# Minibinder substitutions against a Mammaliicoccus ABC transporter ATP-binding protein

The target was the ATP-binding protein of an ABC transporter from Mammaliicoccus. Its site was made mostly of helices and loops, with nonpolar side chains lying among charged and polar ones.

Target sequence: MEDSIMIQLKDINYEIDGQTILKHISADIYKGKITTIIGPSGAGKSTLLSFFNALKSPTSGQLIIDGKNLESYDFIELRRKVQLVSQVATMINGTVKDNLALPLTLQNKTMTDDEATQFLKHVDLPETFLNKNTKELSGGEKQKVSLARSLVNKPKVMLLDEVTSALDKNSKQAIEDLLKKINKEHEVTMLNITHDINLAFDMSDYIWVMIDGQIAEIGTVDEIQDAKNDNVRKFIGEKI

Starting minibinder, 74 residues: GAEKTEYLKVGENTYKVEKFKGFVKVTMTDKNGKVYILEVPKTNEEKLFELVKKLISLYANLTYETLKFLVYLV

Predicted starting complex, target first:
């Protein structure tokens, strides 16, 4: 059967003070697949990402998420369904468990040690981490805790905003492998932004190349590596 | 104008939390007098207004980045 659509963008435009930032964005994001957006700085990637959890609203066009128009969502529930994982693995003061439990704490719920241990397992951290103070964690360990925390609300979509760019090489590889594992085991849809072309080619099912506020090309990894658009080939050539 | 406004002092930060139709605005002033403004558009403003007040009350001495993170985690 054909892949199901998780997100549809229909002629999305975005302007600020008469300046066009995004123009005529139309594309589909498929359930359970990893879609990665690449492109030069200033291409509009982060702006586009901000629409999916309603941090920003497009000027015009239609955005449909899980079969429902974005504008009809309760946006608190939308943000639980569509979970942002940012480059900075933000921690509250306290233990690893305190940080894992945070999505439940904000809903007046609690997390048991057994539940917290299972979330640590999802990100390859041992149970002995539960009571560690987050100040003791490496940047890679903090990003693992952040990823585990993002799974607590059982999101259907994860938005990944440069999540490895601040990490050393070994931590970066560990997080990349973990993202692929999470995608496969949880069948969660991932929308990824990175400037690391090799990461994009290694982990993605689909690539979107954005240039100057537009999608220049969409395809599978193989199709994008064999891109026909001159600006896409130039961009990819500069990064490899 | 805001439909509801609440002022909070938690730790060394002061906050003004305003409910508008369709969004919530949080103004945080830190111990140094630096002002940060966070607007959460396209939201269930009644539910978010109450959750933001709870969140602010739970955690003393938030940085702006932590406040922003928590508001979008809700």
């Amino acid at each position: 059967m054909e892949d199901s659509i998780m997100i549809q963008l229909k002629d999305i435009n975005y302007e600020i003070d008469g300046q066009t930032i995004l123009k005529h964005i139309s594309a589909d994001i498929y359930k359970g697949k990893i879609t990665t957006i690449i492109g030069p700085s200033g291409a509009g990637k982060s702006t586009l990402l901000s629409f999916f959890n309603a941090l920003k609203s497009p000027t015009s066009g239609q955005l449909i998420i899980d079969g429902k128009n974005l504008e009809s969502y309760d946006f608190i529930e939308l943000r639980r369904k569509v979970q942002l994982v940012s480059q900075v693995a933000t921690m509250i003061n306290g233990t690893v468990k305190d940080n894992l439990a945070l999505p439940l704490t904000l809903q007046n719920k609690t997390m048991t040690d057994d539940e917290a241990t299972q979330f640590l397992k999802h990100v390859d951290l041992p149970e002995t981490f539960l009571n560690k103070n987050t100040k003791e964690l490496s940047g890679g360990e903090k990003q693992k805790v952040s990823l585990a925390r993002s799974l607590v609300n059982k999101p259907k979509v994860m938005l990944l905003d440069e999540v490895t760019s601040a990490l050393d090489k070994n931590s970066k590889q560990a997080i990349e492998d973990l993202l692929k594992k999470i995608n496969k085991e949880h069948e969660v849809t991932m929308l990824n932004i990175t400037h690391d072309i090799n990461l994009a080619f290694d982990m993605s099912d689909y690539i979107w190349v954005m240039i100057d506020g537009q999608i220049a090309e969409i395809g599978t990894v193989d199709e994008i590596q064999d891109a026909k658009n001159d600006n896409v080939r130039k961009f990819i050539g500069e990064k490899i | 104008g805001a439909e509801k406004t609440e002022y909070l002092k938690v730790g060394e930060n002061t906050y003004k939390v305003e409910k508008f139709k369709g969004f919530v605005k949080v103004t945080m002033t830190d111990k140094n007098g630096k002002v940060y403004i966070l607007e959460v558009p396209k939201t269930n403003e009644e539910k978010l207004f109450e959750l933001v007040k709870k969140l602010i009350s739970l955690y003393a001495n938030l940085t702006y980045e932590t406040l922003k993170f928590l508001v979008y985690l809700v």

All complex structures were predicted, and effects on binding were computed from them rather than measured. Each variant was made from, and compared with, the best design up to that point, called the baseline. Substitutions always refer to the binder.

1. K54E reversed the charge of a helix 1 lysine that hydrogen-bonded to target N108 and the backbone of target T105. With this substitution, contact with the target was predicted to weaken greatly, and the baseline stayed. The variant could not be placed reliably on the target, so loss of those bonds was only a possible cause.

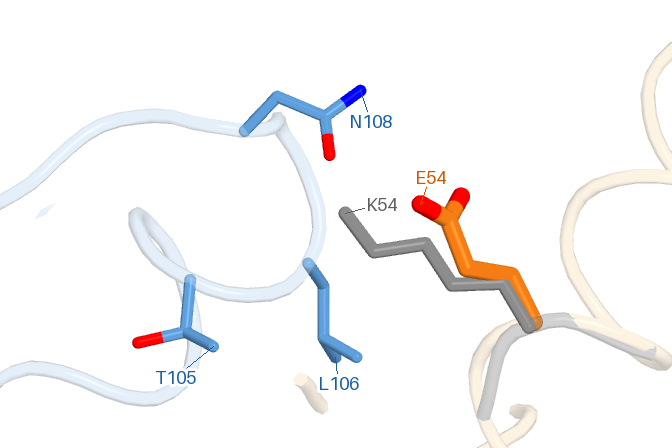
K54E laid onto the earlier design's pose, with the old side chain in gray, the new one in orange and target T105, L106 and N108 in blue. In every panel, a dashed line is a polar contact in that particular model; only those that persist from model to model count as bonds in the text.

2. L48P/F69I changed a helix 1 leucine that grazed target I76 and a helix 2 phenylalanine that rested against target T90, L102 and R149. The prediction: a far worse binder, which was not kept. No dependable bound arrangement emerged. Proline may have disrupted helix 1, but the two effects were not separated.

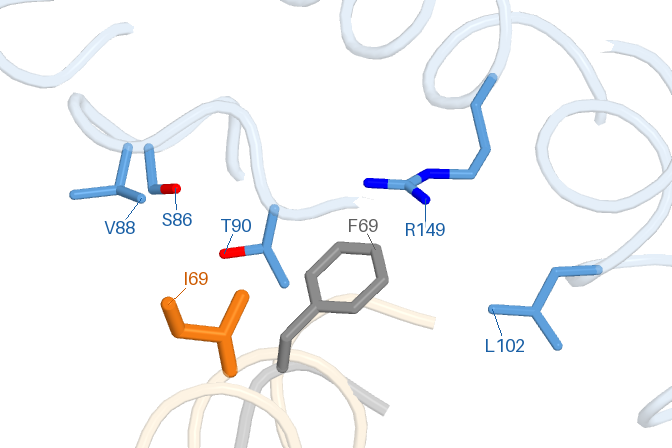
F69I with target S86, V88, T90, L102 and R149.

3. L55A shortened a helix 1 leucine that only brushed target L106. Binding rose sharply, per model, and this variant became the baseline. The alanine also made little contact, but binder L51 now lay against target I76 and binder K54 against target N108, while binder K42 lost its salt bridge to target E71. The smaller side chain may have let helix 1 settle better.

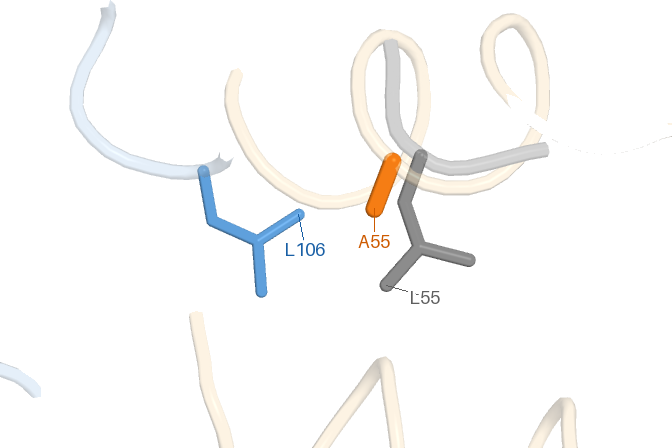
L55A beside target L106.

4. V74E put an acid at the binder's last residue, whose backbone hydrogen-bonded to target R80. Taken on its own, it appeared to disfavor predicted binding strongly and was dropped. The glutamate formed a salt bridge with R80 in place of the backbone bond and lay against target L106. Holding a charge beside that leucine probably cost more than the bridge returned.

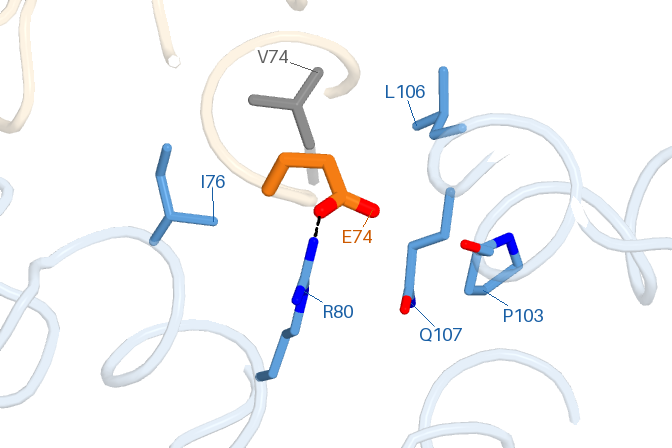
V74E among target I76, R80, P103, L106 and Q107.

5. L51F/F69W enlarged two binder residues, the first touching target I76 and the second target T90, L102 and R149. When both were applied, contact was expected to weaken, so the baseline stood. The new rings kept those partners, and F51 also reached target L106. Among other shifts, binder Y72 left target R79 and binder K47 gained a salt bridge to target D74. The combined bulk may have disturbed the fit.

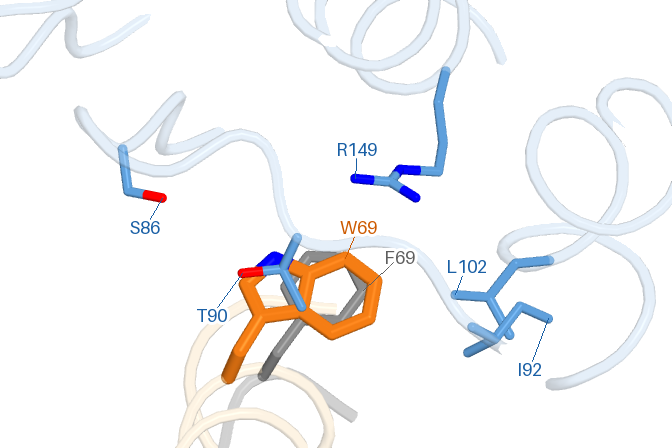
F69W with target T90, I92, L102 and R149.

6. Y72Q replaced a helix 2 tyrosine that leaned on target L55 and R79. The computed result: a much worse binder, not carried forward. Glutamine kept only the L55 contact, and binder K54 no longer packed against target N108. In this baseline, a polar, flexible side chain seemed a poor stand-in for the ring.

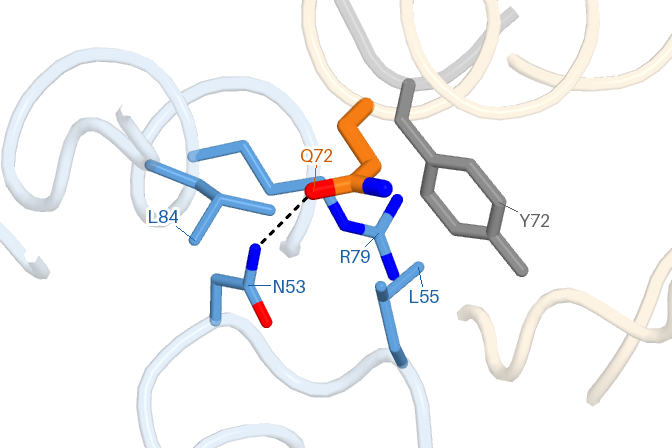
Y72Q with target N53, L55, R79 and L84.

7. L73Y was tried at a helix 2 leucine nestled against target L102, P103 and L106. Binding dropped, per model, and leucine was retained. The tyrosine instead lay against target R149 and hydrogen-bonded to the backbone of target S150, which suggested that it was too large for the leucine's place.

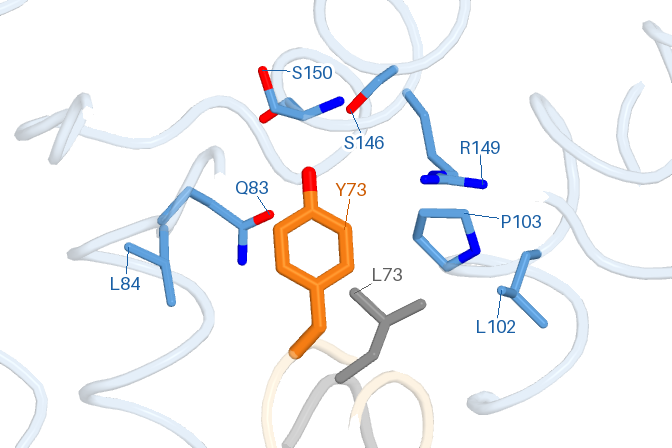
L73Y with target L102, P103, R149 and S150.

8. Y59L/L70A trimmed a loop tyrosine touching target I92 and L102 and a helix 2 leucine also touching L102. Taken together, the substitutions appeared strongly unfavorable to modelled binding, and neither was kept. Binder L59 reached only I92, and A70 merely skimmed target L106. Uncovering the nonpolar L102 was a likely cause, though the share of each substitution was unknown.

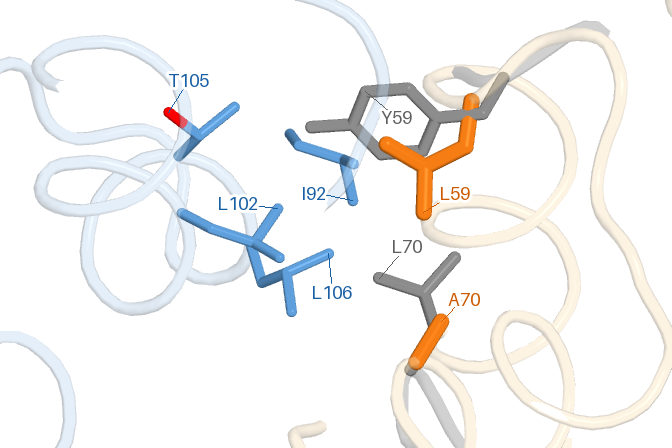
Y59L/L70A with target I92, L102, T105 and L106.

9. K54T shortened the lysine that, in this baseline, both lay against and hydrogen-bonded to target N108. With threonine there, contact was predicted to weaken, and the baseline was unchanged. The new residue had no consistent partner on the target and was probably too short to reach N108.

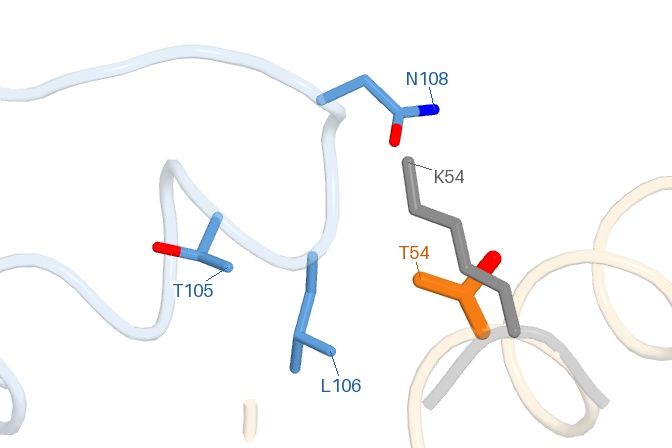
K54T with target T105, L106 and N108.

10. F69L/Y72L replaced two helix 2 rings, the first against target T90, L102 and R149 and the second against target L55 and R79. The prediction: a better binder, which became the baseline. Binder L69 kept the same partners, while L72 touched its own only lightly. Binder L70 gained target L106, and binder K54 lost its hold on target N108. Leucines may have seated the helix more comfortably, but neither was tested alone.

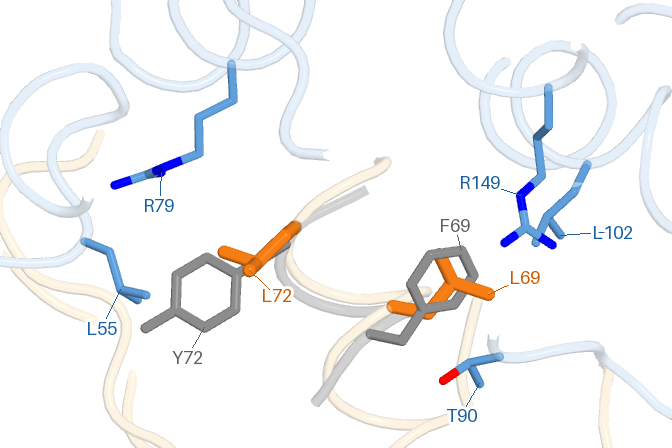
F69L/Y72L with target L55, R79, T90, L102 and R149.

11. K42A was tried at a loop lysine that formed a salt bridge with target E71 and rested on target F75 in this baseline. Binding rose, per model, and the substitution was carried forward. Alanine hardly touched F75, but binder P41 now packed against it and binder T43 hydrogen-bonded to its backbone. Binder T66 also gained target I92. Removing the long side chain probably let the loop approach more closely.

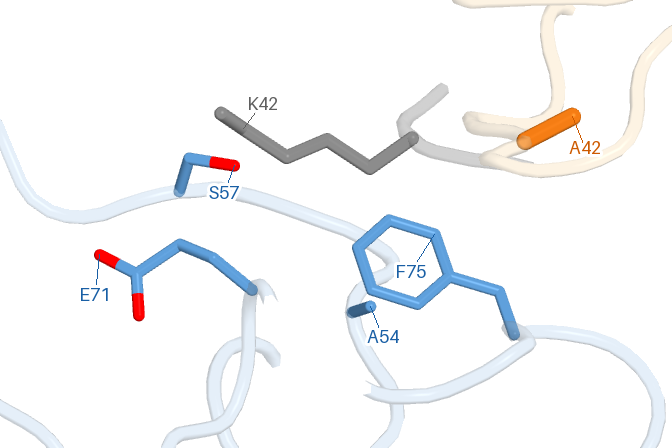
K42A with target A54, S57, E71 and F75.

12. K47Y/Y59K changed a helix 1 lysine that touched target I76 and paired with target E77, along with the tyrosine on target I92 and L102. As a pair, they appeared to disfavor predicted binding heavily and were discarded. Binder Y47 kept I76 without the salt bridge. Binder K59 kept I92 and bonded to the backbone of target N93, but left L102. Binder L51 and T66 also lost packing, and the new hydrogen bonds here and elsewhere apparently did not compensate.

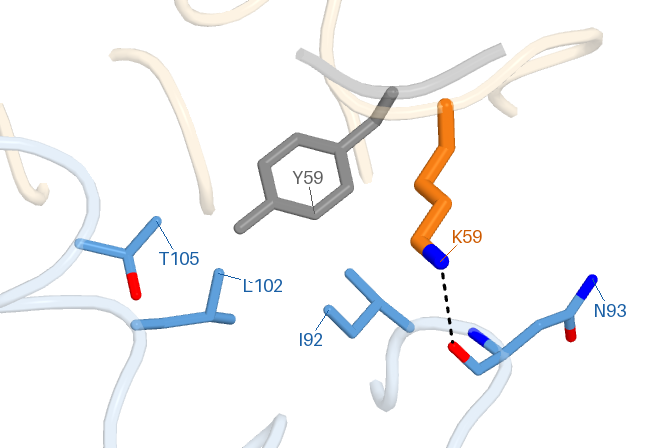
Y59K with target I92, N93, L102 and T105.

13. L73Q put a polar side chain in place of the leucine on target L102, P103 and L106. When it was applied, binding was expected to persist about unchanged, and the baseline stayed. Glutamine hydrogen-bonded to target Q83, which may have offset the lost packing without the bulk of tyrosine.

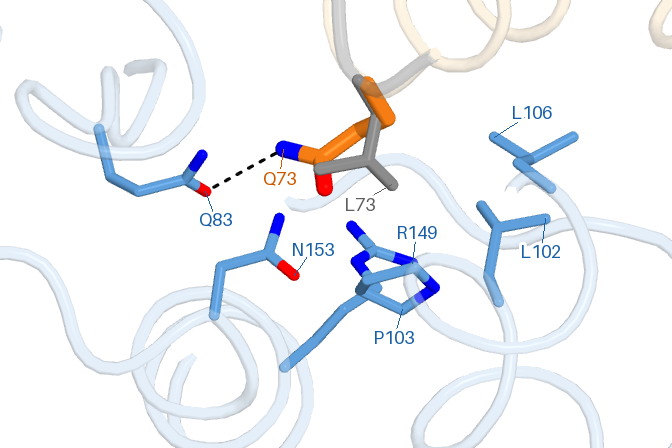
L73Q with target Q83, L102, P103 and L106.

14. K54E was made again, now in a baseline where the lysine's only contact was a hydrogen bond to target N108. The computed result: essentially no change in binding, so lysine remained. Glutamate just grazed N108. The contrast with variant 1 suggested that the intervening substitutions had made the interface less dependent on this position.

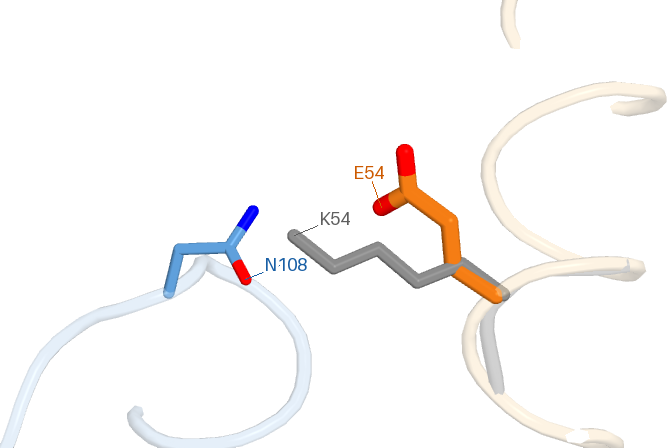
K54E beside target N108.

15. L72Q was tried at the leucine now resting on target L55. Binding held about steady, per model, and the baseline was kept. Glutamine maintained that contact, although binder L73 lost target L106. Unlike in variant 6, there was no packing against target R79 to give up, which may explain the milder result.

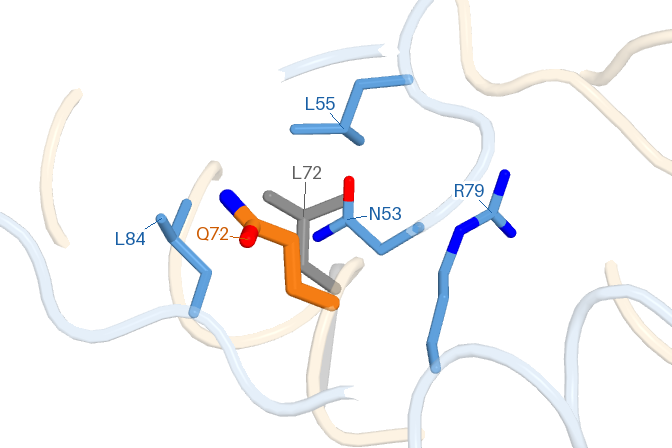
L72Q with target N53, L55, R79 and L84.

The best design overall was variant 11, carrying K42A/L55A/F69L/Y72L. It was predicted to bind far better than the start, with a confidently modelled interface.

Final sequence: GAEKTEYLKVGENTYKVEKFKGFVKVTMTDKNGKVYILEVPATNEEKLFELVKKAISLYANLTYETLKLLVLLV

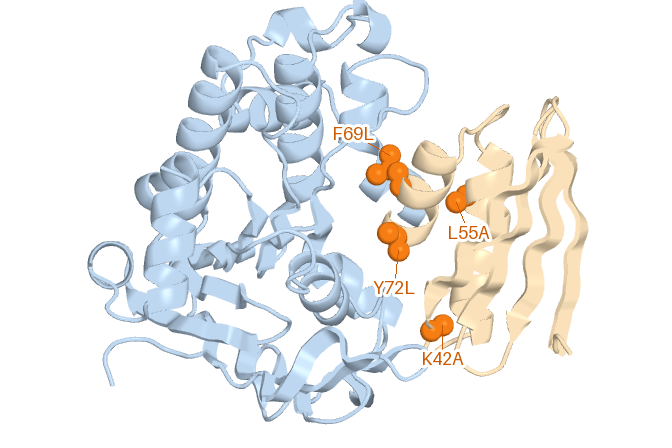
The whole final complex, with the target in pale blue, the binder in pale orange and the side chains that differ from the start as orange spheres.

The predictions favored nonpolar cover over target T90, I92, L102, P103 and L106, supplied by binder Y59, T66, L69, L70 and L73. Binder K47, L48 and L51 gathered around target I76, with the lysine's positive charge paired to target E77. Binder P41 and T43 held target F75, and the backbone of binder V74 bonded to target R80.

Small side chains were favored at binder positions 42 and 55, apparently because they let neighbors make contact, and leucines were favored as a pair at 69 and 72. The final design tolerated glutamine at 72 or 73 and glutamate at 54, although 54 and 72 had been sensitive in earlier baselines. The predictions argued against an acid at 74 and tyrosine at 73. They also disfavored paired substitutions that enlarged 51 and 69, trimmed 59 and 70, swapped the lysine and tyrosine at 47 and 59, or combined proline at 48 with isoleucine at 69.